The target is the SnoaL-like domain-containing protein from Thermomonosporaceae, and the binder is a nanobody. Residues are numbered sequentially along each chain.

Target sequence: MSDLYVPMPGAPALATEPPPTYEHPNVTLLKDGYTAFAKGDMDLIRGLLADDVVHRVPGRGPVCGEYRTPEEVLGFYVRLFELSGGTFHTEPYSVMANDEHGAALVQTYAERPGRILDGRAVDLFRIRDGKITEIRTLAEDQYADDAFWS
Starting nanobody, the first parent: QVQLVESGGGLVQAGGSLTLSCVASGRTFDTVTYGWFRQAPGKEREFVAAIGWFTGITNYADSVKGRFTISRDDAKNTVYLQMNSLKPEETAVYYCAASRSIRPRLLAEVVDYWGQGTQVTVSS

Predicted structure:
């Protein structure tokens, strides 16, 4: 038995069941956020943001900068949807977290006239008391991202 | 290394239904989109449907909207294509596809992994 467990001889049937899957509550919180974002559920997203949240977008494009407060962060998301004609989308493929920090590896897509963004990024999170206090989005190719949003 | 194995193809009468399955093994983290293409004799492969593995967001070719449904079962690493109200012109080899791209309409050029294909034949 090379995998997760080896049954003992004579063990009860419950001993052959795989162990329960556990995931840190902050991983669940971030996954819920990405699912809400994909569905456009701004109220759910707002509920995950601390009142003092900051979303930092490095780079030199017109959407780069700091968005402070939940209202500014949500306004930034709305602007991305408007600029992309509603095509902006993020699909996570790895989400990790501990008590204070989180990270997600994501694929990002958007369209604008004559341009397509189809690239990777990392979202970094700080989390306090079940609320997101900081988001930093780091694109794999920031030059391509800046050009796309220009 | 992702391996994709299709099943469920066969012969069906026009107006009938068929469910295709695709078991994905060896999934890499970053292969986030799964879908279906089809290829009729003498034609290029064409996009049918795709699903984002994590979010469940689906996209369909216009010719199949309302009749085909893509879904996935995370526990079984399986993608399904439910095909209803089948037409004779939908006779083709159907291929499972996996990609890092999340384009709403997946292009064959960005598919990273293909299955071997399963034949669907819709009789008049």
């Amino acid at each position: 038995m090379s995998d997760l467990y080896v049954p003992m001889p004579g063990a009860p049937a419950l001993a052959t069941e795989p162990p329960p899957t556990y995931e840190h509550p902050n991983v669940t919180l971030l996954k819920d956020g990405y699912t809400a974002f994909a569905k456009g559920d701004m109220d759910l997203i707002r509920g995950l943001l601390a009142d003092d949240v900051v979303h930092r977008v490095p780079g030199r494009g017109p959407v780069c900068g700091e968005y402070r407060t939940p209202e500014e962060v949500l306004g930034f998301y709305v602007r991305l949807f408007e600029l992309s004609g509603g095509t902006f989308h993020t699909e996570p493929y790895s989400v990790m977290a501990n008590d204070e920090h989180g990270a997600a590896l994501v694929q990002t897509y958007a369209e604008r006239p004559g341009r397509i963004l189809d690239g990777r990024a990392v979202d970094l999170f700080r989390i306090r008391d079940g609320k997101i206090t900081e988001i930093r989005t780091l694109a794999e190719d920031q030059y391509a991202d800046d050009a796309f949003w220009s | 290394q992702v391996q994709l194995v299709e099943s469920g193809g066969g012969l069906v009468q026009a107006g009938g239904s068929l469910t295709l399955s695709c078991v994905a093994s060896g999934r890499t983290f970053d292969t986030v989109t799964y879908g279906w293409f089809r290829q009729a004799p003498g034609k290029e492969r064409e996009f049918v449907a795709a699903i984002g593995w994590f979010t469940g967001i689906t996209n369909y070719a216009d010719s199949v909207k309302g009749r085909f449904t893509i879904s996935r079962d995370d526990a079984k690493n399986t993608v399904y294509l439910q095909m209803n109200s089948l037409k004779p012109e939908e006779t083709a080899v159907y291929y499972c596809a996996a990609s890092r791209s999340i384009r709403p309409r997946l292009l064959a050029e960005v598919v990273d992994y293909w299955g071997q294909g399963t034949q669907v034949t819709v009789s008049s």

Every structure and every binding outcome described here is computed; none has been measured in a laboratory.

State how the edits D30E in CDR1 and R103I in CDR3, made together, alter the interaction between the binder and the target. The interaction is predicted to be diminished, so the parent stays. In the parent, binder Asp30 forms a salt bridge with target Arg120 and packs against target Tyr93, while binder Arg103 lies against target Tyr109. The variant has no reliably predicted pose, so its contacts are unknown. Glutamate keeps the negative charge but is longer, which perhaps suits this spot less well; the pair cannot be separated.

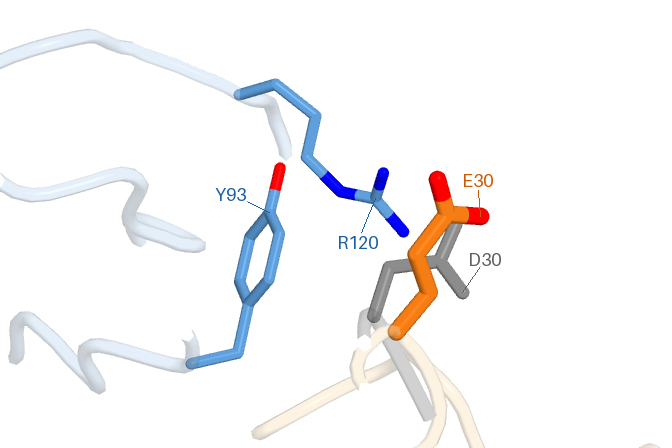
D30E, with the old side chain in gray, the new one in orange and the target's Tyr93 and Arg120 in blue. Each close-up shows one of several predicted models, with close polar atoms joined by dashes; a bond that most other predictions lack is treated as absent in the text.

Is the variant carrying G52H in CDR2 and S101E in CDR3 worse at binding the target than the parent? Yes, it is predicted to be far worse, and neither edit is kept. Binder Gly52 only grazes target Glu91, whereas binder Ser101 hydrogen-bonds to target Asp118. No dependable pose shows what replaces these contacts. A likely problem is the new glutamate, which would bring negative charge towards an aspartate.

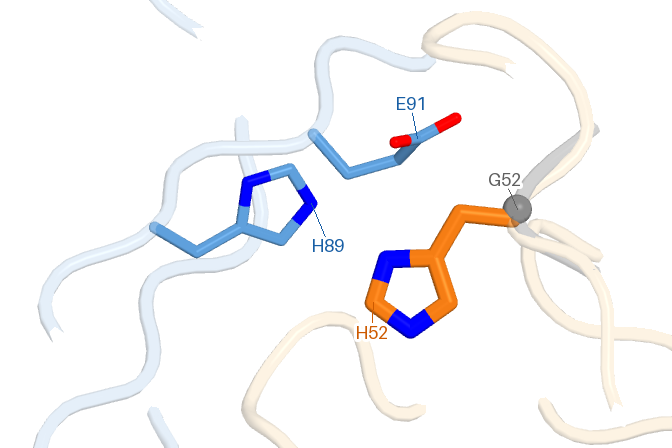
G52H laid onto the parent's pose, with the target's His89 and Glu91.

Should F29I in CDR1 plus G52I in CDR2 be considered a gain-of-binding change? No, predicted binding is about neutral, and the parent stands. Binder Ile29 touches target Tyr93 as lightly as Phe29 did, while binder Ile52 now packs against target His89 and Glu91. Elsewhere, binder Arg103 gains a salt bridge with target Asp118, but binder Thr55 and Ile57 lose packing on target Glu91 and Ala38 respectively. The gains and losses may simply offset each other.

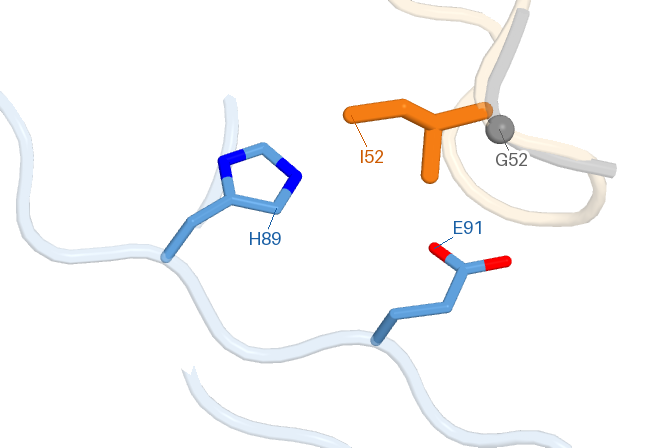
G52I, with the target's His89 and Glu91.

Would you expect T55E in CDR2 and S101D in CDR3 to loosen this binder's hold on the target? Yes, the prediction is that they loosen it greatly, so both are dropped. Binder Thr55 packs on target Ala38 and Glu91 and hydrogen-bonds to that glutamate; binder Ser101 hydrogen-bonds to target Asp118. The variant's own pose is uncertain. Both edits would set an acid near a target acid, and repulsion is the probable cause, though the share of each is unknown.

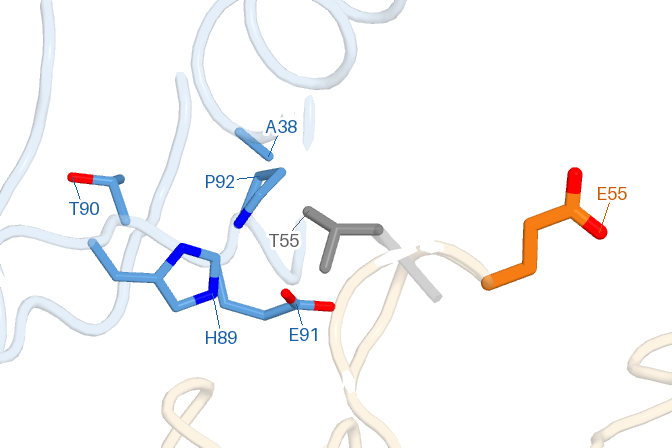
T55E laid onto the parent's pose, with the target's Ala38, His89, Thr90, Glu91 and Pro92.

Would you kindly say whether G52L in CDR2 with I102L in CDR3 is a gain or a loss for binding? Seemingly a gain: the pair is predicted to bind better and becomes the new parent. Binder Leu52 packs on target His89 and Glu91, where glycine had almost no contact. Binder Leu102 keeps most of isoleucine's packing, giving up His89, and adds a backbone hydrogen bond to target Asp118. The added greasy surface at position 52 may help, but the two edits are not tested apart.

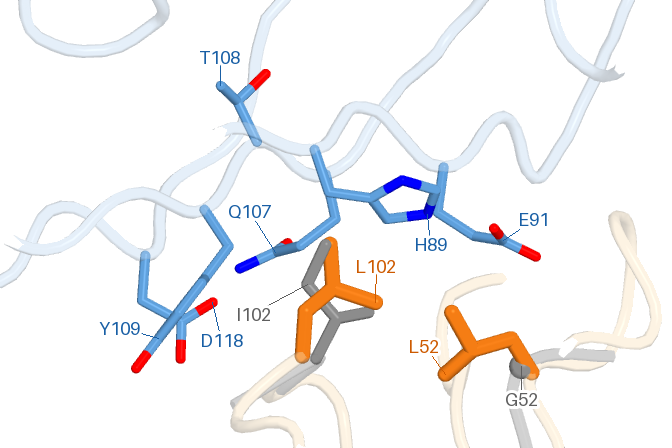
I102L and G52L, with the target's His89, Glu91, Gln107, Thr108, Tyr109 and Asp118.

True or false: relative to the parent, D30L in CDR1 and R100L in CDR3 would favor binding to the target. False; they are predicted to disfavor it strongly, and the parent remains. Binder Asp30 holds target Arg120 through a salt bridge. Binder Arg100 sits near that same arginine, like charge beside like charge, but its backbone hydrogen-bonds to target Gln107. The variant's pose is unreliable. Leucine cannot form the salt bridge, which plausibly accounts for some of the loss.

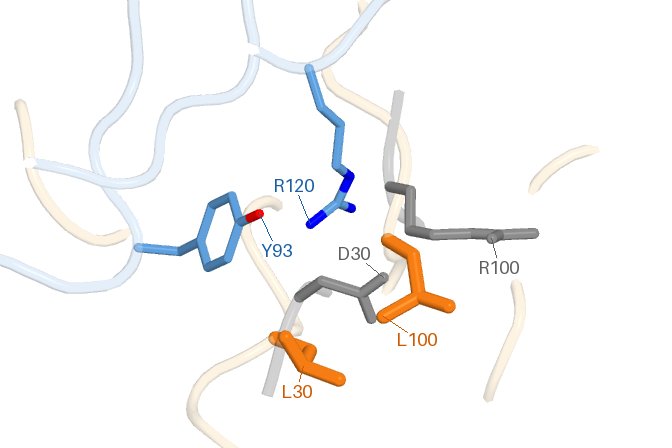
R100L and D30L, with the target's Tyr93 and Arg120.

State how F29Y in CDR1 and R103F in CDR3 alter the interaction. They are predicted to leave it essentially unaltered, so neither is carried forward. Binder Tyr29 packs on target Tyr93 just as Phe29 did. Binder Phe103 keeps the packing on target Tyr109 and reaches target Ile116 as well. One aromatic ring replacing another at position 29 is a mild change, which fits the flat result.

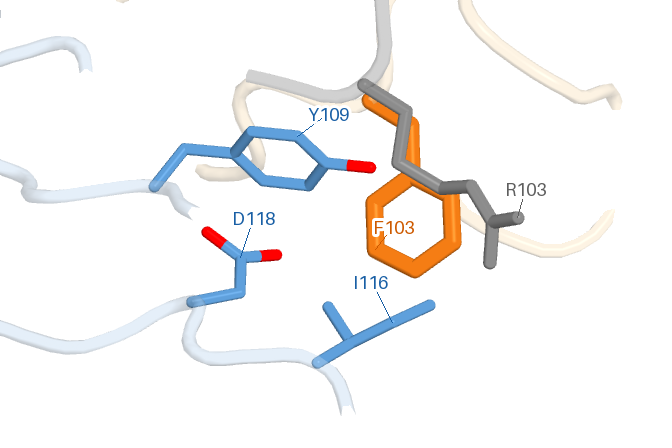
R103F, with the target's Tyr109, Ile116 and Asp118.

Is the variant with T31L in CDR1 and A108P in CDR3 worse at binding than the parent? No, it is predicted to be better, and it becomes the parent. Neither binder position has a steady contact with the target, before or after the edit. The contacts therefore do not explain the gain, and which edit matters remains open.

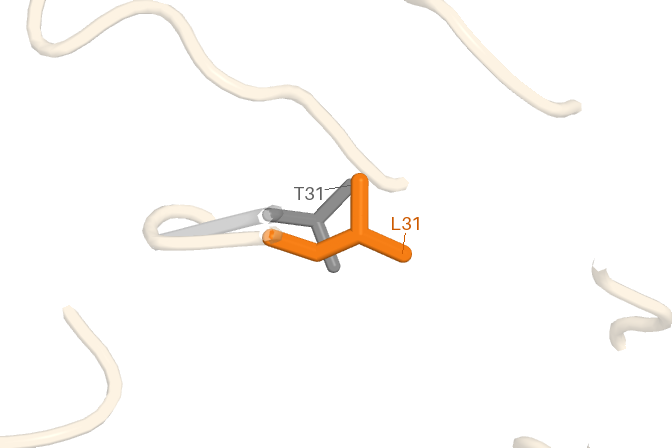
T31L, with no target residue close enough to be drawn.

Should L102A in CDR3 be considered a gain-of-binding edit? Yes, it is predicted to gain binding, and this single edit is carried forward. Binder Leu102 packs on target His89, Glu91, Gln107, Thr108 and Tyr109; binder Ala102 keeps only Gln107. In exchange, binder Arg103 hydrogen-bonds to target Tyr109, and binder Thr55 packs on target His89. The smaller side chain may let its neighbors settle better, so more contact at one position is not automatically an advantage.

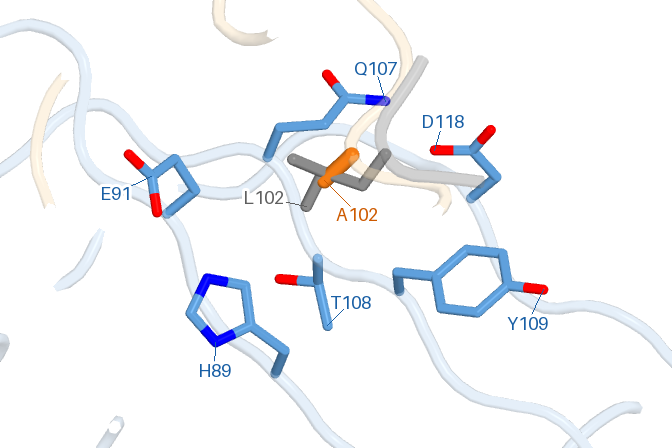
L102A, with the target's His89, Glu91, Gln107, Thr108, Tyr109 and Asp118.

Would you expect T33N in CDR1 and E109S in CDR3 to loosen the hold on the target? No, they are predicted to tighten it, and the pair joins the parent. Once again, neither binder residue steadily touches the target in either version. The contacts offer no reason for the improvement, and the credit cannot be divided.

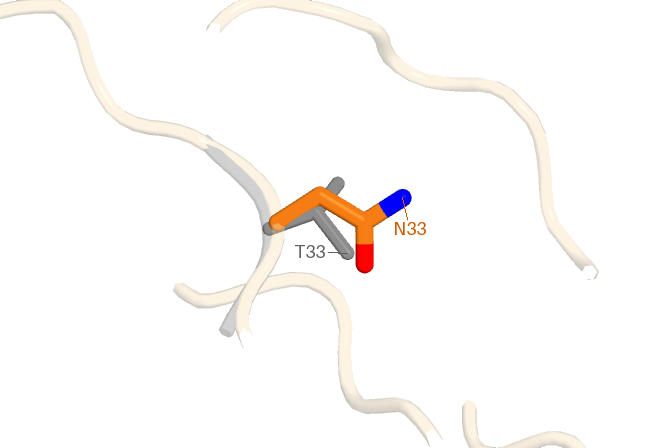
T33N, with no target residue close enough to be drawn.

In your view, is S101D with R103K, both in CDR3, a gain or a loss for binding? Seemingly a heavy loss, by prediction, so the parent is unchanged. Binder Lys103 keeps arginine's contacts with target Tyr109 and even adds a salt bridge with target Glu111. Binder Asp101, however, trades serine's hydrogen bond to target Asp118 for a clash of like charges. That repulsion is the likelier culprit, though the edits come together.

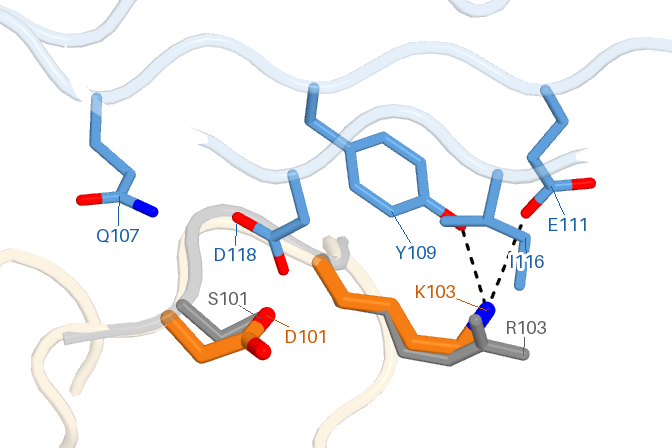
R103K and S101D, with the target's Gln107, Tyr109, Glu111, Ile116 and Asp118.

True or false: R100F in CDR3, on its own, would favor binding relative to the parent. False; it is predicted to disfavor binding, and Arg100 stays. The edit removes a positive charge from beside target Arg120, and binder Phe100 gains a backbone hydrogen bond to target Gln107. Binder Arg103 also picks up a salt bridge with target Glu111, while binder Thr55 loses its packing on target His89. On balance the contacts do not account for the decline.

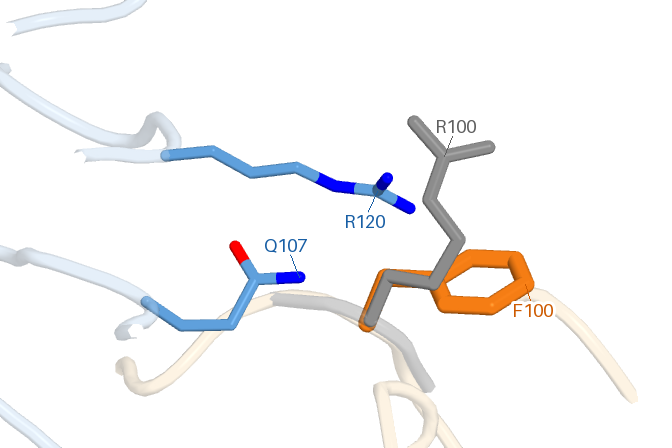
R100F, with the target's Gln107 and Arg120.

State how F29R in CDR1 and A102G in CDR3 alter the interaction. By prediction it is about the same, and the parent is retained. Binder Phe29 packs on target Tyr93, Ser94 and Leu105, but Arg29 merely brushes Tyr93. Binder Gly102 loses alanine's packing on target Gln107 yet keeps the backbone hydrogen bond to target Asp118. Perhaps the lost packing contributes little, although one edit could be masking the other.

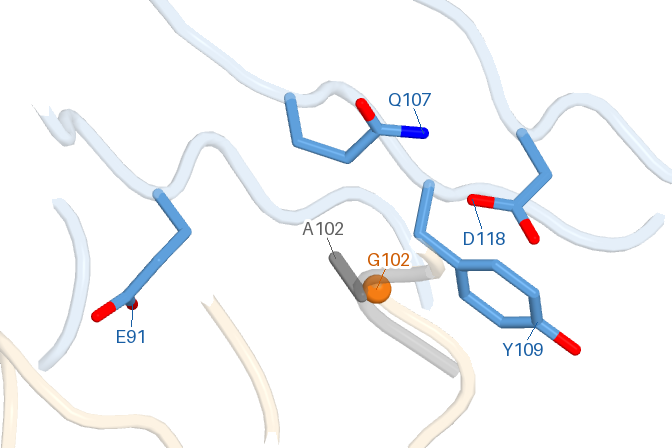
A102G, with the target's Glu91, Gln107, Tyr109 and Asp118.

Is the variant with A102R and P104A, both in CDR3, worse at binding than the parent? Yes, it is predicted to be far worse, and both edits are discarded. Binder Ala102 packs on target Gln107 and hydrogen-bonds through its backbone to target Asp118; binder Pro104 packs on target Tyr109. No trustworthy pose shows what follows. Arginine is much bulkier than alanine and may not fit, but the proline change could matter too.

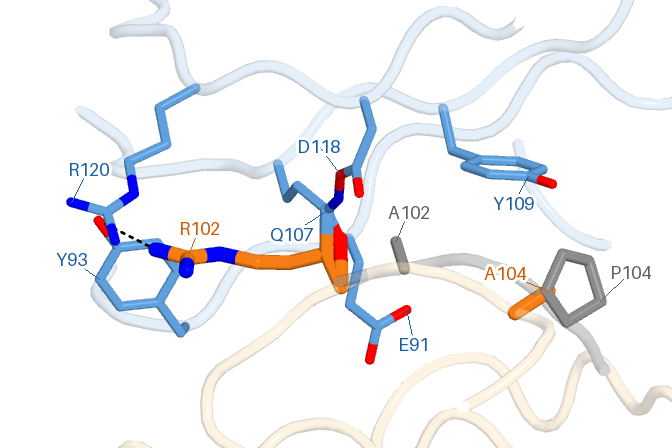
A102R and P104A, with the target's Glu91, Tyr93, Gln107, Tyr109, Asp118 and Arg120.

Should V32Y in CDR1 plus F54W in CDR2 count as a gain of binding? No, a large loss is predicted, and the parent holds. Binder Val32 packs on target Glu91, Tyr93 and Gln107; Tyr32 has no steady contact. Nearby, binder Asp30 loses its salt bridge with target Arg120. Binder Trp54 keeps phenylalanine's contacts with target Lys31, Pro92 and Glu91. Tyrosine's extra size probably disturbs CDR1, though tryptophan is not cleared.

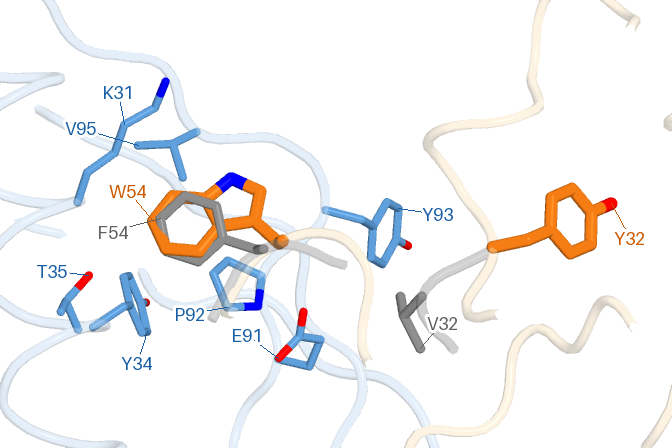
F54W and V32Y, with the target's Lys31, Tyr34, Thr35, Glu91, Pro92, Tyr93 and Val95.

Would you expect R103W and P104V, neighbors in CDR3, to loosen the hold on the target? Yes, they are predicted to loosen it, and neither is adopted. Binder Trp103 still packs on target Tyr109 and hydrogen-bonds to target Glu111, but arginine's hydrogen bond to Tyr109 is gone. Binder Val104 loses proline's packing on that tyrosine. Weaker engagement of Tyr109 is a reasonable explanation.

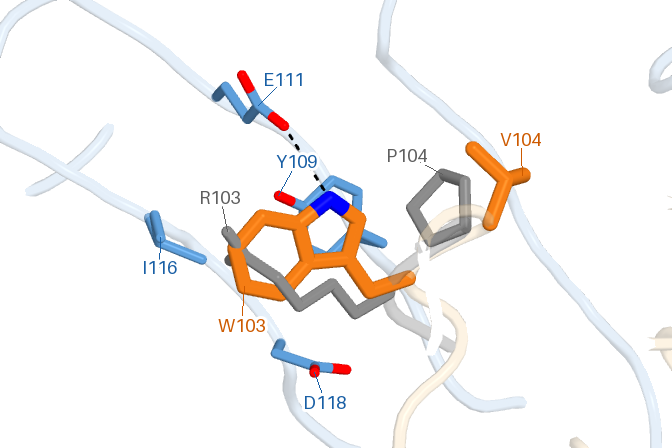
R103W and P104V, with the target's Tyr109, Glu111, Ile116 and Asp118.

Is F54W in CDR2 with R103I in CDR3 a gain or a loss, would you say? Seemingly a loss, as predicted, so the parent stays put. Binder Trp54 keeps its backbone hydrogen bond to target Glu91 and its packing on target Pro92, but loses target Lys31. Binder Ile103 packs on target Tyr109 and Asp118 without arginine's hydrogen bond to Tyr109. Isoleucine's nonpolar side chain cannot make that bond, which may contribute.

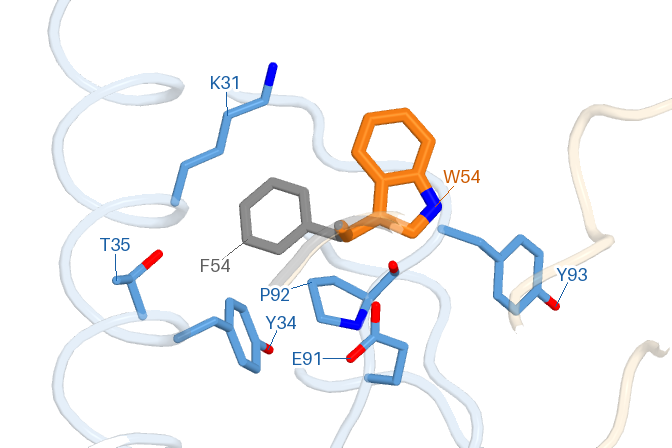
F54W, with the target's Lys31, Tyr34, Thr35, Glu91, Pro92 and Tyr93.

True or false: A102P in CDR3, alone, would favor binding relative to the parent. False; it is predicted to disfavor binding, and Ala102 remains. Binder Pro102 packs on target Thr108 and Tyr109 as well as Gln107, but alanine's backbone hydrogen bond to target Asp118 disappears, as does binder Thr55's packing on target His89. The lost bond may outweigh the added packing.

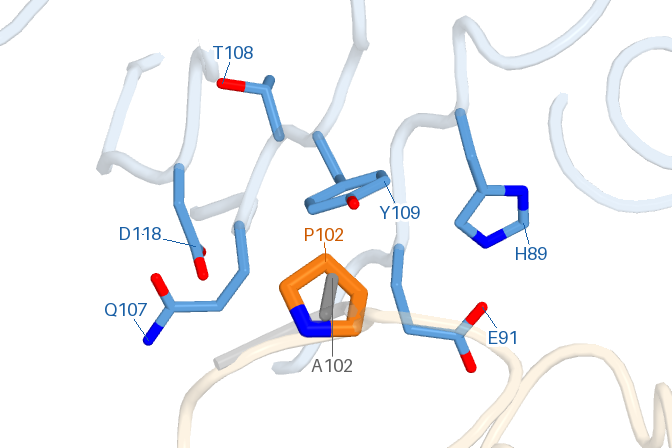
A102P, with the target's His89, Glu91, Gln107, Thr108, Tyr109 and Asp118.

The overall best is therefore the parent that carries T31L, T33N, G52L, I102A, A108P and E109S relative to the start. It is predicted to bind far better than the starting nanobody.

Final nanobody: QVQLVESGGGLVQAGGSLTLSCVASGRTFDLVNYGWFRQAPGKEREFVAAILWFTGITNYADSVKGRFTISRDDAKNTVYLQMNSLKPEETAVYYCAASRSARPRLLPSVVDYWGQGTQVTVSS

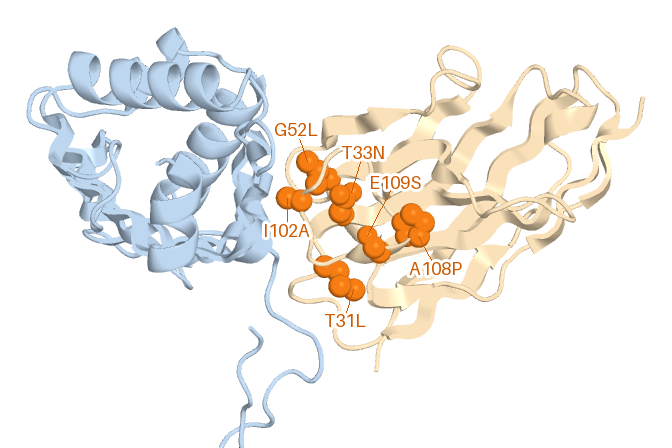
The whole final complex, with the target in pale blue, the binder in pale orange and the side chains that differ from the start as orange spheres.

What does this target want from a binder? In CDR1, the predictions favor Asp30 to pair with target Arg120 and a compact Val32 against target Glu91, Tyr93 and Gln107. Position 29 looks tolerant. In CDR2, they favor Leu52 over glycine, though only as part of a pair, with Phe54 over target Lys31 and Pro92, and Thr55 beside target Glu91, where an added acid looks risky.

In CDR3, a small polar Ser101 suits target Asp118; every variant with an acid there is predicted to be far worse, always alongside another edit. Position 102 favors small alanine: it beats leucine and proline in single edits, glycine appears tolerable, and arginine appears in a badly losing pair. Arg100 is better kept than changed to phenylalanine, despite its like-charged neighbor. Arg103 and Pro104 both serve target Tyr109, and no tested replacement improves on them, though none is tested alone. Finally, the edits at positions 31, 33, 108 and 109 accompany predicted gains without touching the target, so residues outside the contact surface deserve attention too.